The target is the chaperone NapD from Pseudomonadota.

Target sequence: MHISGVIVHARPERAAQVHERLAAIDGVEVHSSDVEGKLIVTLEKEDEKTTVDAFGLLNELPDVLAATMVYHHFEPESDSI

Starting minibinder sequence: STTTVYAPLFSQANENGEREPNIALMATRDRESVFRQQVVNASDGETVDVDVTFDDGSVLTLHVTVYDRDDDGPRRFDVTPDADQPNVRIIQ

The predicted pose of the binder on its target:
Amino acid sequence: MHISGVIVHARPERAAQVHERLAAIDGVEVHSSDVEGKLIVTLEKEDEKTTVDAFGLLNELPDVLAATMVYHHFEPESDSI
Amino acid sequence: STTTVYAPLFSQANENGEREPNIALMATRDRESVFRQQVVNASDGETVDVDVTFDDGSVLTLHVTVYDRDDDGPRRFDVTPDADQPNVRIIQ
């Protein structure tokens, strides 16, 4: 299980649309956004490949200027007990 | 233990608003996974070195080589570990 914190910088005038697109991505949650187009996002994925593929996708979304991974946590073992 | 590295290429805006090719590196071993990102705007056949540092202070050095094509095909790139680093698997 990988949990990543990402700061997404969107065009300020498009932040609401970017928020909606981000929230629609599986494993992505938007925690805050501001008037300057800065969105605080978490990305939760099962493995490394899906994590980095999703990170690349965030950078390629319309009206996204950049995405920066500022936090990453990896749980190698996830027993439910 | 084996270190697995995933290395997608993507574009990102720089300080001037220009979109530049970037590589994201996720290096994973047993109980640790480290993310690294770097611009790879290199000339054909030129190598850019990227260092990944794990919590114990050990460093994995990766050699990223980008190749241009004369046609309209996409750029190719190769990622190889430093020769001194055993048990590294690159997945592109």
């Amino acid at each position: 299980m990988h949990i990543s914190g990402v700061i997404v910088h969107a065009r300020p005038e498009r932040a609401a649309q970017v928020h909606e697109r981000l929230a629609a991505i599986d494993g992505v949650e938007v925690h805050s956004s501001d008037v300057e187009g800065k969105l605080i996002v978490t990305l939760e994925k099962e493995d490394e490949k899906t994590t980095v593929d999703a990170f690349g996708l965030l950078n390629e979304l319309p009206d996204v200027l950049a995405a920066t991974m500022v936090y990453h946590h990896f749980e190698p073992e996830s027993d439910s007990i | 233990s084996t270190t697995t590295v995933y290395a997608p290429l993507f574009s990102q805006a720089n300080e001037n608003g220009e979109r530049e090719p970037n590589i994201a590196l996720m290096a994973t071993r047993d109980r640790e996974s480290v993310f690294r990102q770097q611009v790879v705007n290199a000339s054909d056949g030129e190598t850019v070195d990227v260092d990944v540092t794990f919590d114990d202070g050990s460093v994995l050095t990766l050699h990223v080589t980008v190749y241009d094509r004369d046609d309209d095909g996409p750029r190719r790139f190769d990622v190889t570990p430093d020769a001194d680093q055993p048990n590294v698997r690159i997945i592109q």

All structures and binding effects described here are computed predictions that only experiments could confirm.

What does D30→Y, in a loop of the binder, do?

It is predicted to destabilize the complex greatly, so the starting design remains the current lead. D30 only grazes the target's F74 and P76, and with tyrosine the binder cannot be placed reliably on NapD. Such marginal contacts do not explain so large an effect.

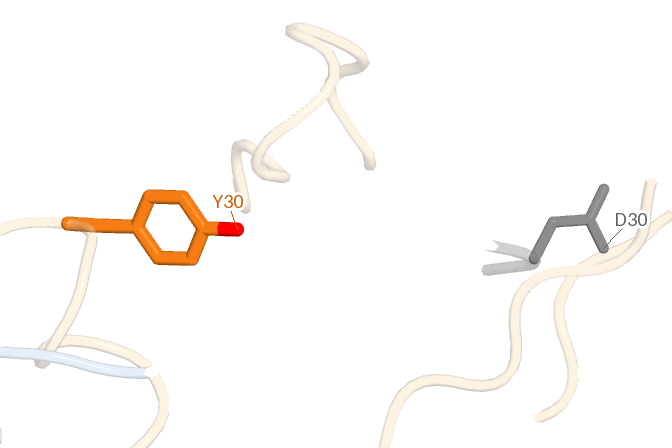
D30→Y laid onto the earlier pose, with the old side chain gray and the new one orange; target residues, blue in close-ups, are too distant to appear here. Dashes in these pictures mark polar contacts in a single prediction; the text goes by what most predictions agree on, which may be fewer bonds.

How does F35→S, on the binder's third strand, fare?

The modelled interaction gets much weaker, and the substitution is dropped. F35 rests against the target's F55 and M69, while the serine design has no dependable bound structure. A small polar side chain probably cannot cover this hydrophobic patch.

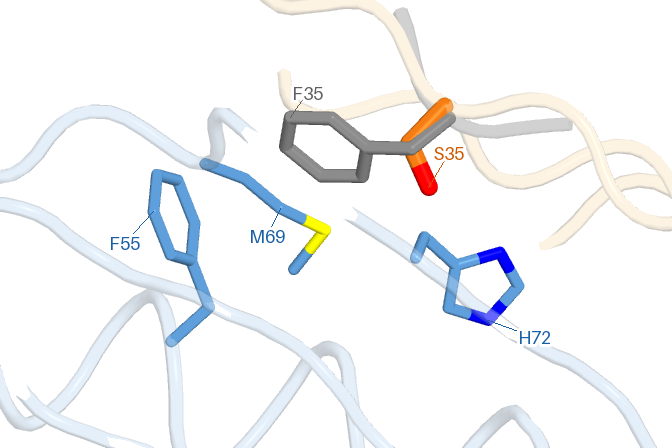
F35→S laid onto the earlier pose, with target residues F55, M69 and H72.

What happens with F10→N/S11→D on the first strand?

The pair is predicted to destabilize the complex and is not kept. F10 lies along a target helix at F55, G56 and N59, and S11 brushes N59 and E60. The variant's position is uncertain. Losing the ring or bringing a negative charge near the target's E60 could each be costly, but this design cannot separate them.

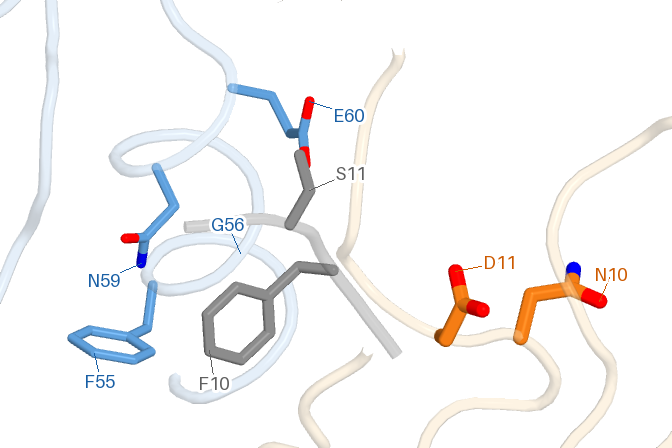
F10→N/S11→D laid onto the earlier pose, with target residues F55, G56, N59 and E60.

And F10→Y on its own?

The modelled interaction becomes far weaker, so phenylalanine stays. Tyrosine adds only a hydroxyl to the ring that covers the target's F55, G56 and N59, yet no convincing complex emerges. The fit against this helix may leave no room, or no hydrogen-bond partner, for that group.

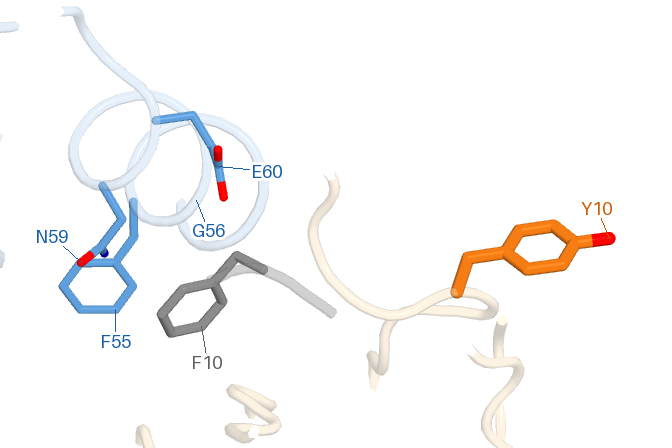
F10→Y laid onto the earlier pose, beside target residues F55, G56, N59 and E60.

What comes of Q12→R, further along the first strand?

It is predicted to stabilize the complex, and this design becomes the current lead. Glutamine hydrogen-bonds to the target's N59 and the backbone of A67, and touches A66. Arginine keeps all of this, adds a hydrogen bond to T68 and lies against N59. Its longer reach and extra hydrogen-bond donors seem to suit this polar site between helix and strand.

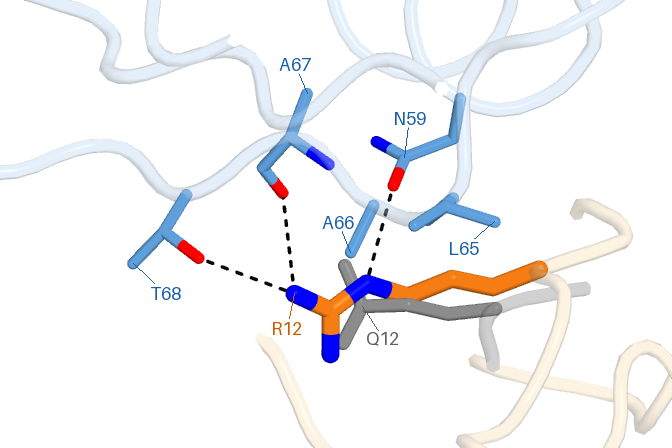
Q12→R among target residues N59, L65, A66, A67 and T68.

How does the complex respond to S11→N/A24→R, on the first and second strands?

The modelled interaction weakens sharply, and neither substitution is retained. In the current lead, S11 touches the target's E60 and makes a backbone hydrogen bond to it, while A24 sits just within reach of V52 and F55. The variant has no reliable placement. Arginine may crowd that hydrophobic surface, though the asparagine could also contribute.

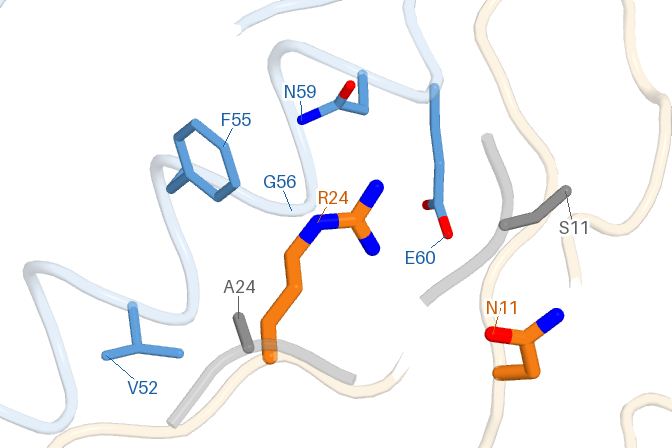
S11→N/A24→R laid onto the earlier pose, with target residues V52, F55, G56, N59 and E60.

What is the effect of T4→I/R12→E, both on the first strand?

Together they are predicted to destabilize the complex severely, leaving the current lead unchanged. T4 hardly reaches the target's E48, whereas R12 hydrogen-bonds to N59, T68 and the A67 backbone. The new contacts cannot be established. Glutamate's inability to donate such bonds is a plausible cause, but its effect is not isolated.

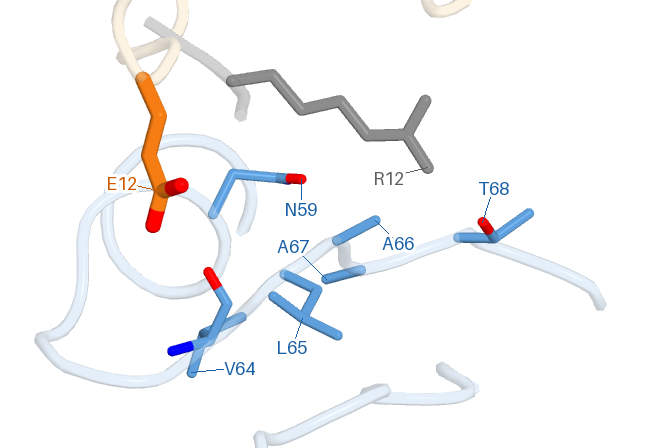
R12→E laid onto the earlier pose, with target residues N59 and V64 through T68.

What about R12→D alone?

The modelled interaction is much weaker, and R12 is retained. No trustworthy bound arrangement is found for the aspartate design. Short and negatively charged, aspartate probably can neither span the target's N59, A67 and T68 nor donate hydrogen bonds there, as glutamine and arginine can.

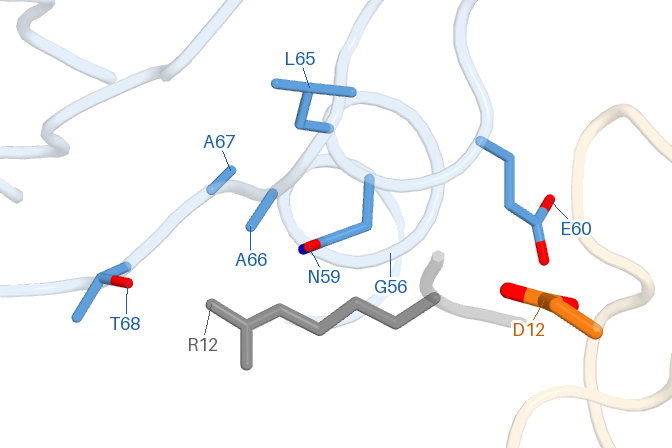
R12→D laid onto the earlier pose, with target residues including N59, A66, A67 and T68.

Where does F10→A/T28→K, on the first and second strands, take the design?

It is predicted to destabilize the complex greatly and is set aside. F10 covers the target's F55, G56 and N59, and T28 leans on F74, but where their replacements sit is uncertain. Alanine removes the ring and lysine puts a long, charged chain beside an aromatic residue, so either or both may be responsible.

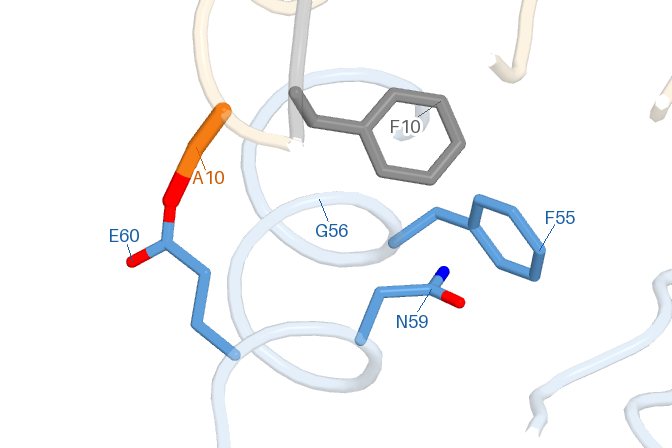
F10→A with target residues F55, G56, N59 and E60.

How does M26→Y/E32→M, on the second and third strands, turn out?

The modelled interaction gets far weaker, so both are discarded. M26 nestles among the target's E48, T51, V52 and H72, while E32 only skims F74. The variant cannot be positioned with confidence. A rigid ring may not fit where flexible methionine does, although the change at binder position 32 cannot be ruled out.

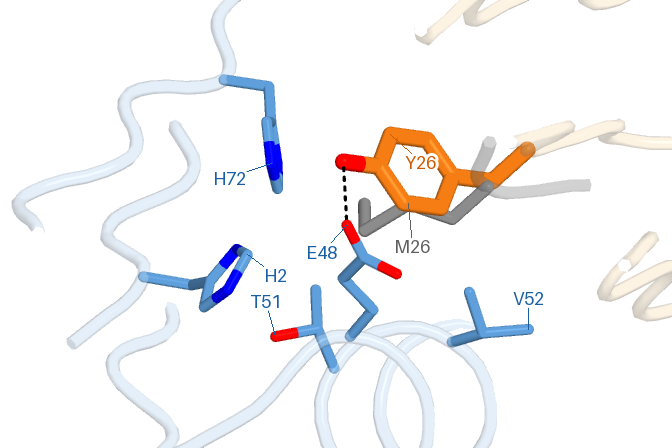
M26→Y with target residues H2, E48, T51, V52 and H72.

What does F35→L do on the third strand?

It is predicted to destabilize the complex strongly, and F35 stays. In the current lead the ring contacts the target's V52, F55 and M69, whereas leucine yields no well-defined complex. Taken with the serine result, this suggests that the patch needs the size or flat face of phenylalanine as well as its hydrophobicity.

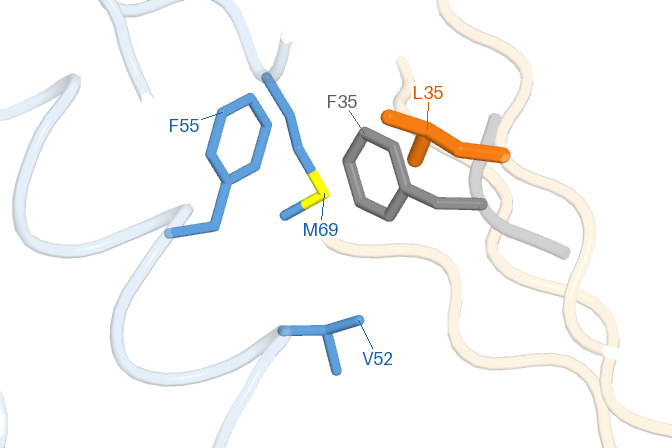
F35→L with target residues V52, F55 and M69.

And the same exchange on the first strand, F10→L?

The modelled interaction gets weaker, and the current lead stands. Leucine makes no lasting contact where phenylalanine meets the target's F55, G56 and N59. Binder S11 also loses its backbone hydrogen bond to E60, and R12 its packing against N59, although F35 gains contact with the target's H72. The ring may help seat this whole stretch of strand.

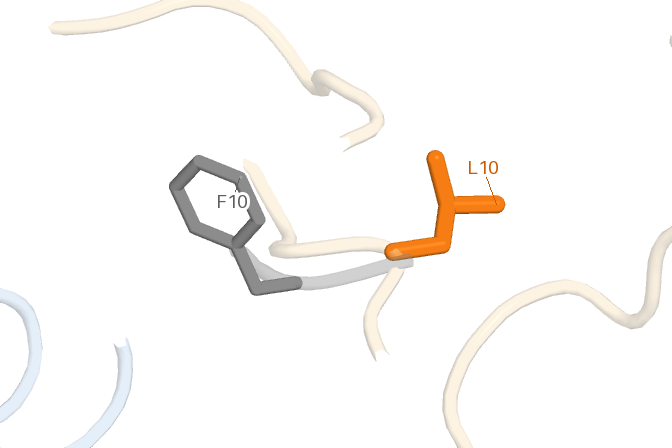
F10→L with the old binder laid onto the new pose and no target residue near enough to draw.

What follows from T28→N on the second strand?

This substitution is predicted to destabilize the complex and is not carried forward. Threonine touches the target's F74, while asparagine instead contacts E48 and hydrogen-bonds to it. The new bond apparently does not repay the lost aromatic contact, perhaps because polar groups must shed water to pair up.

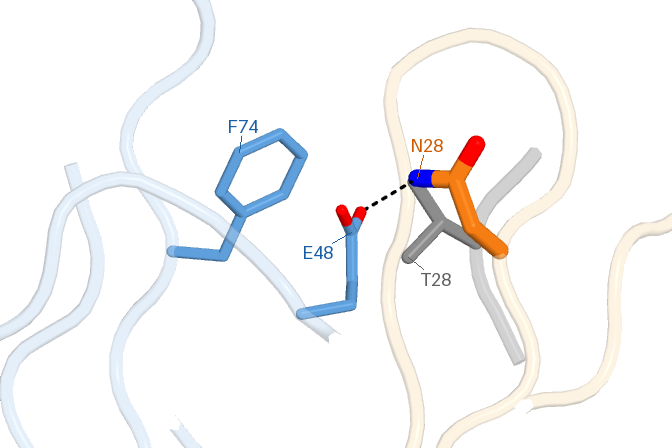
T28→N with target residues E48 and F74.

How does P8→R, on the first strand, affect the complex?

The modelled interaction gets much stronger, making this design, which also carries R12, the current lead. Proline touches only the target's V52. Arginine keeps that contact and reaches D53, forming a salt bridge. Elsewhere, binder M26 gains contact with the target's H2, and Y6 loses contact with E48. The charge pairing probably drives the gain, and removing proline from a strand may also help.

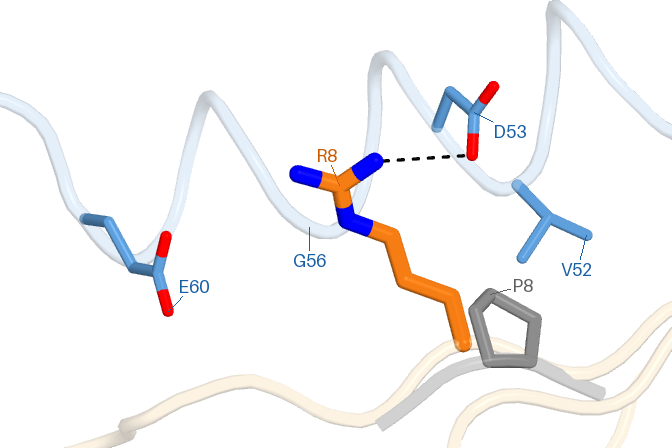
P8→R with target residues V52, D53, G56 and E60.

What results from R12→K/F35→V, on the first and third strands?

The pair is predicted to destabilize the complex greatly and is dropped. Lysine still lies against the target's N59 and A66 but makes none of arginine's hydrogen bonds. Valine keeps the target's M69 and gains H72, but loses F55. Binder A13 also loses its backbone bond to L65, and Y6 trades its hydrogen bond and packing at D53 for contact with E48. Both sites give something up, so neither substitution can be singled out.

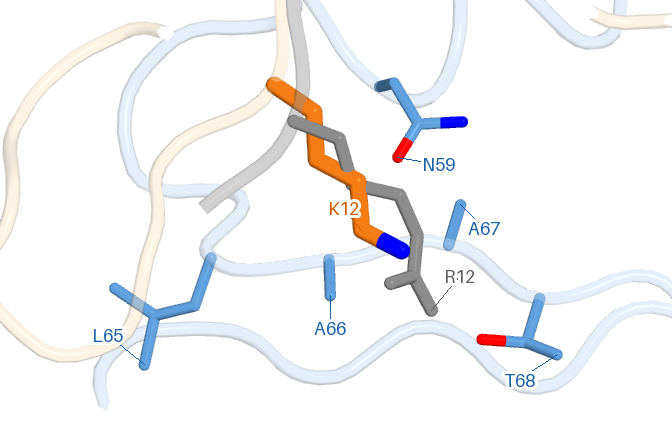
R12→K with target residues N59, L65, A66, A67 and T68.

What happens with R19→M on the second strand?

The modelled interaction weakens, so R19 is kept. Arginine hydrogen-bonds to the target backbone at N59 and V64, which methionine's side chain cannot do, and M19 finds no stable contact. Binder R12 also loses its bond to T68, and A13 its backbone bond and packing with L65. New contacts from binder A24 and F35 to the target's F55 and V52, respectively, apparently do not compensate.

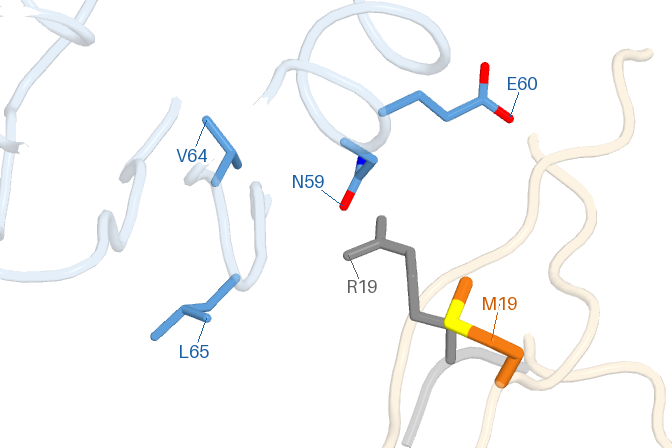
R19→M with target residues N59, E60, V64 and L65.

How does P21→R/R31→E, on the second strand and in a loop, fare?

It is predicted to stabilize the complex and becomes the current lead. Binder position 21 has no persistent target contact before or after, and position 31 touches the target's P76 either way, so local contacts do not explain the gain. Elsewhere, binder R75 gains a salt bridge to the target's E60, R8 reaches L57 and A24 meets F55, while binder M26 and Q37 lose contact with H2 and F55, respectively. The benefit may be indirect and cannot be assigned to either substitution.

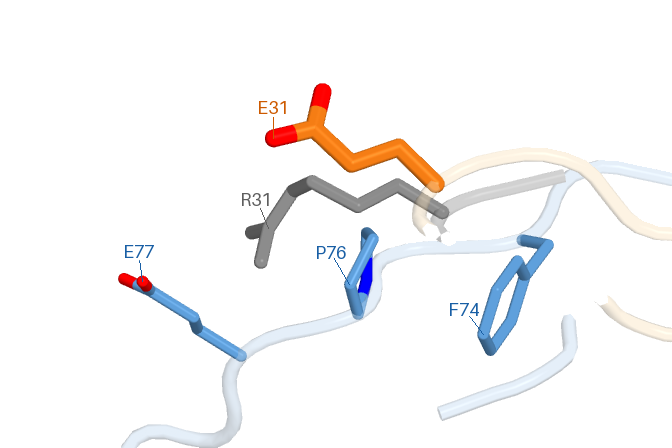
R31→E with target residues F74, P76 and E77.

Which design comes out best overall?

It is the one carrying P8→R/Q12→R/P21→R/R31→E, whose modelled interaction is much stronger than that of the starting design.

Final sequence: STTTVYARLFSRANENGERERNIALMATRDEESVFRQQVVNASDGETVDVDVTFDDGSVLTLHVTVYDRDDDGPRRFDVTPDADQPNVRIIQ

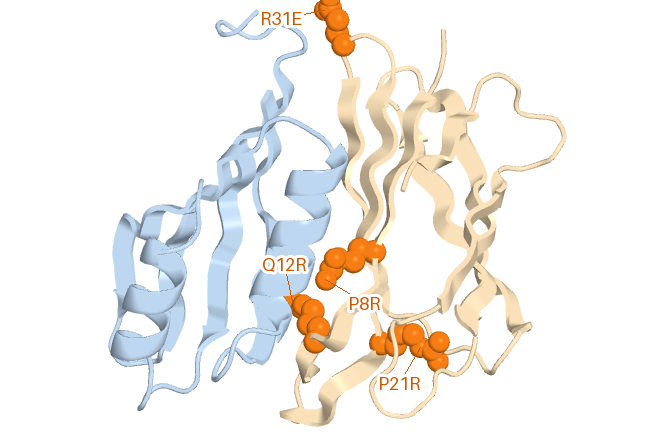
The whole final complex, with the target pale blue, the binder pale orange and the side chains that differ from the start as orange spheres.

What does NapD want from a binder?

The predictions favor a hydrophobic center, with phenylalanine at binder position 10 against the target's F55, G56 and N59, and another at 35 against F55 and M69. Beside it they favor threonine at 28 against the target's F74 and, on less direct evidence, methionine at 26 near T51, V52 and H72.

Around that center they favor arginines with specific target partners: position 8 pairs with D53, position 12 hydrogen-bonds to N59, T68 and the A67 backbone, and position 19 reaches the backbone of N59 and V64. The best design also preserves backbone hydrogen bonds from binder S11 and A13 to the target's E60 and L65. Binder R21 and E31 are supported only as a pair.

The predictions argue against replacing either phenylalanine, even with leucine or, at position 10, tyrosine. They also disfavor an acidic residue at 12, methionine at 19, asparagine at 28 and tyrosine at 30.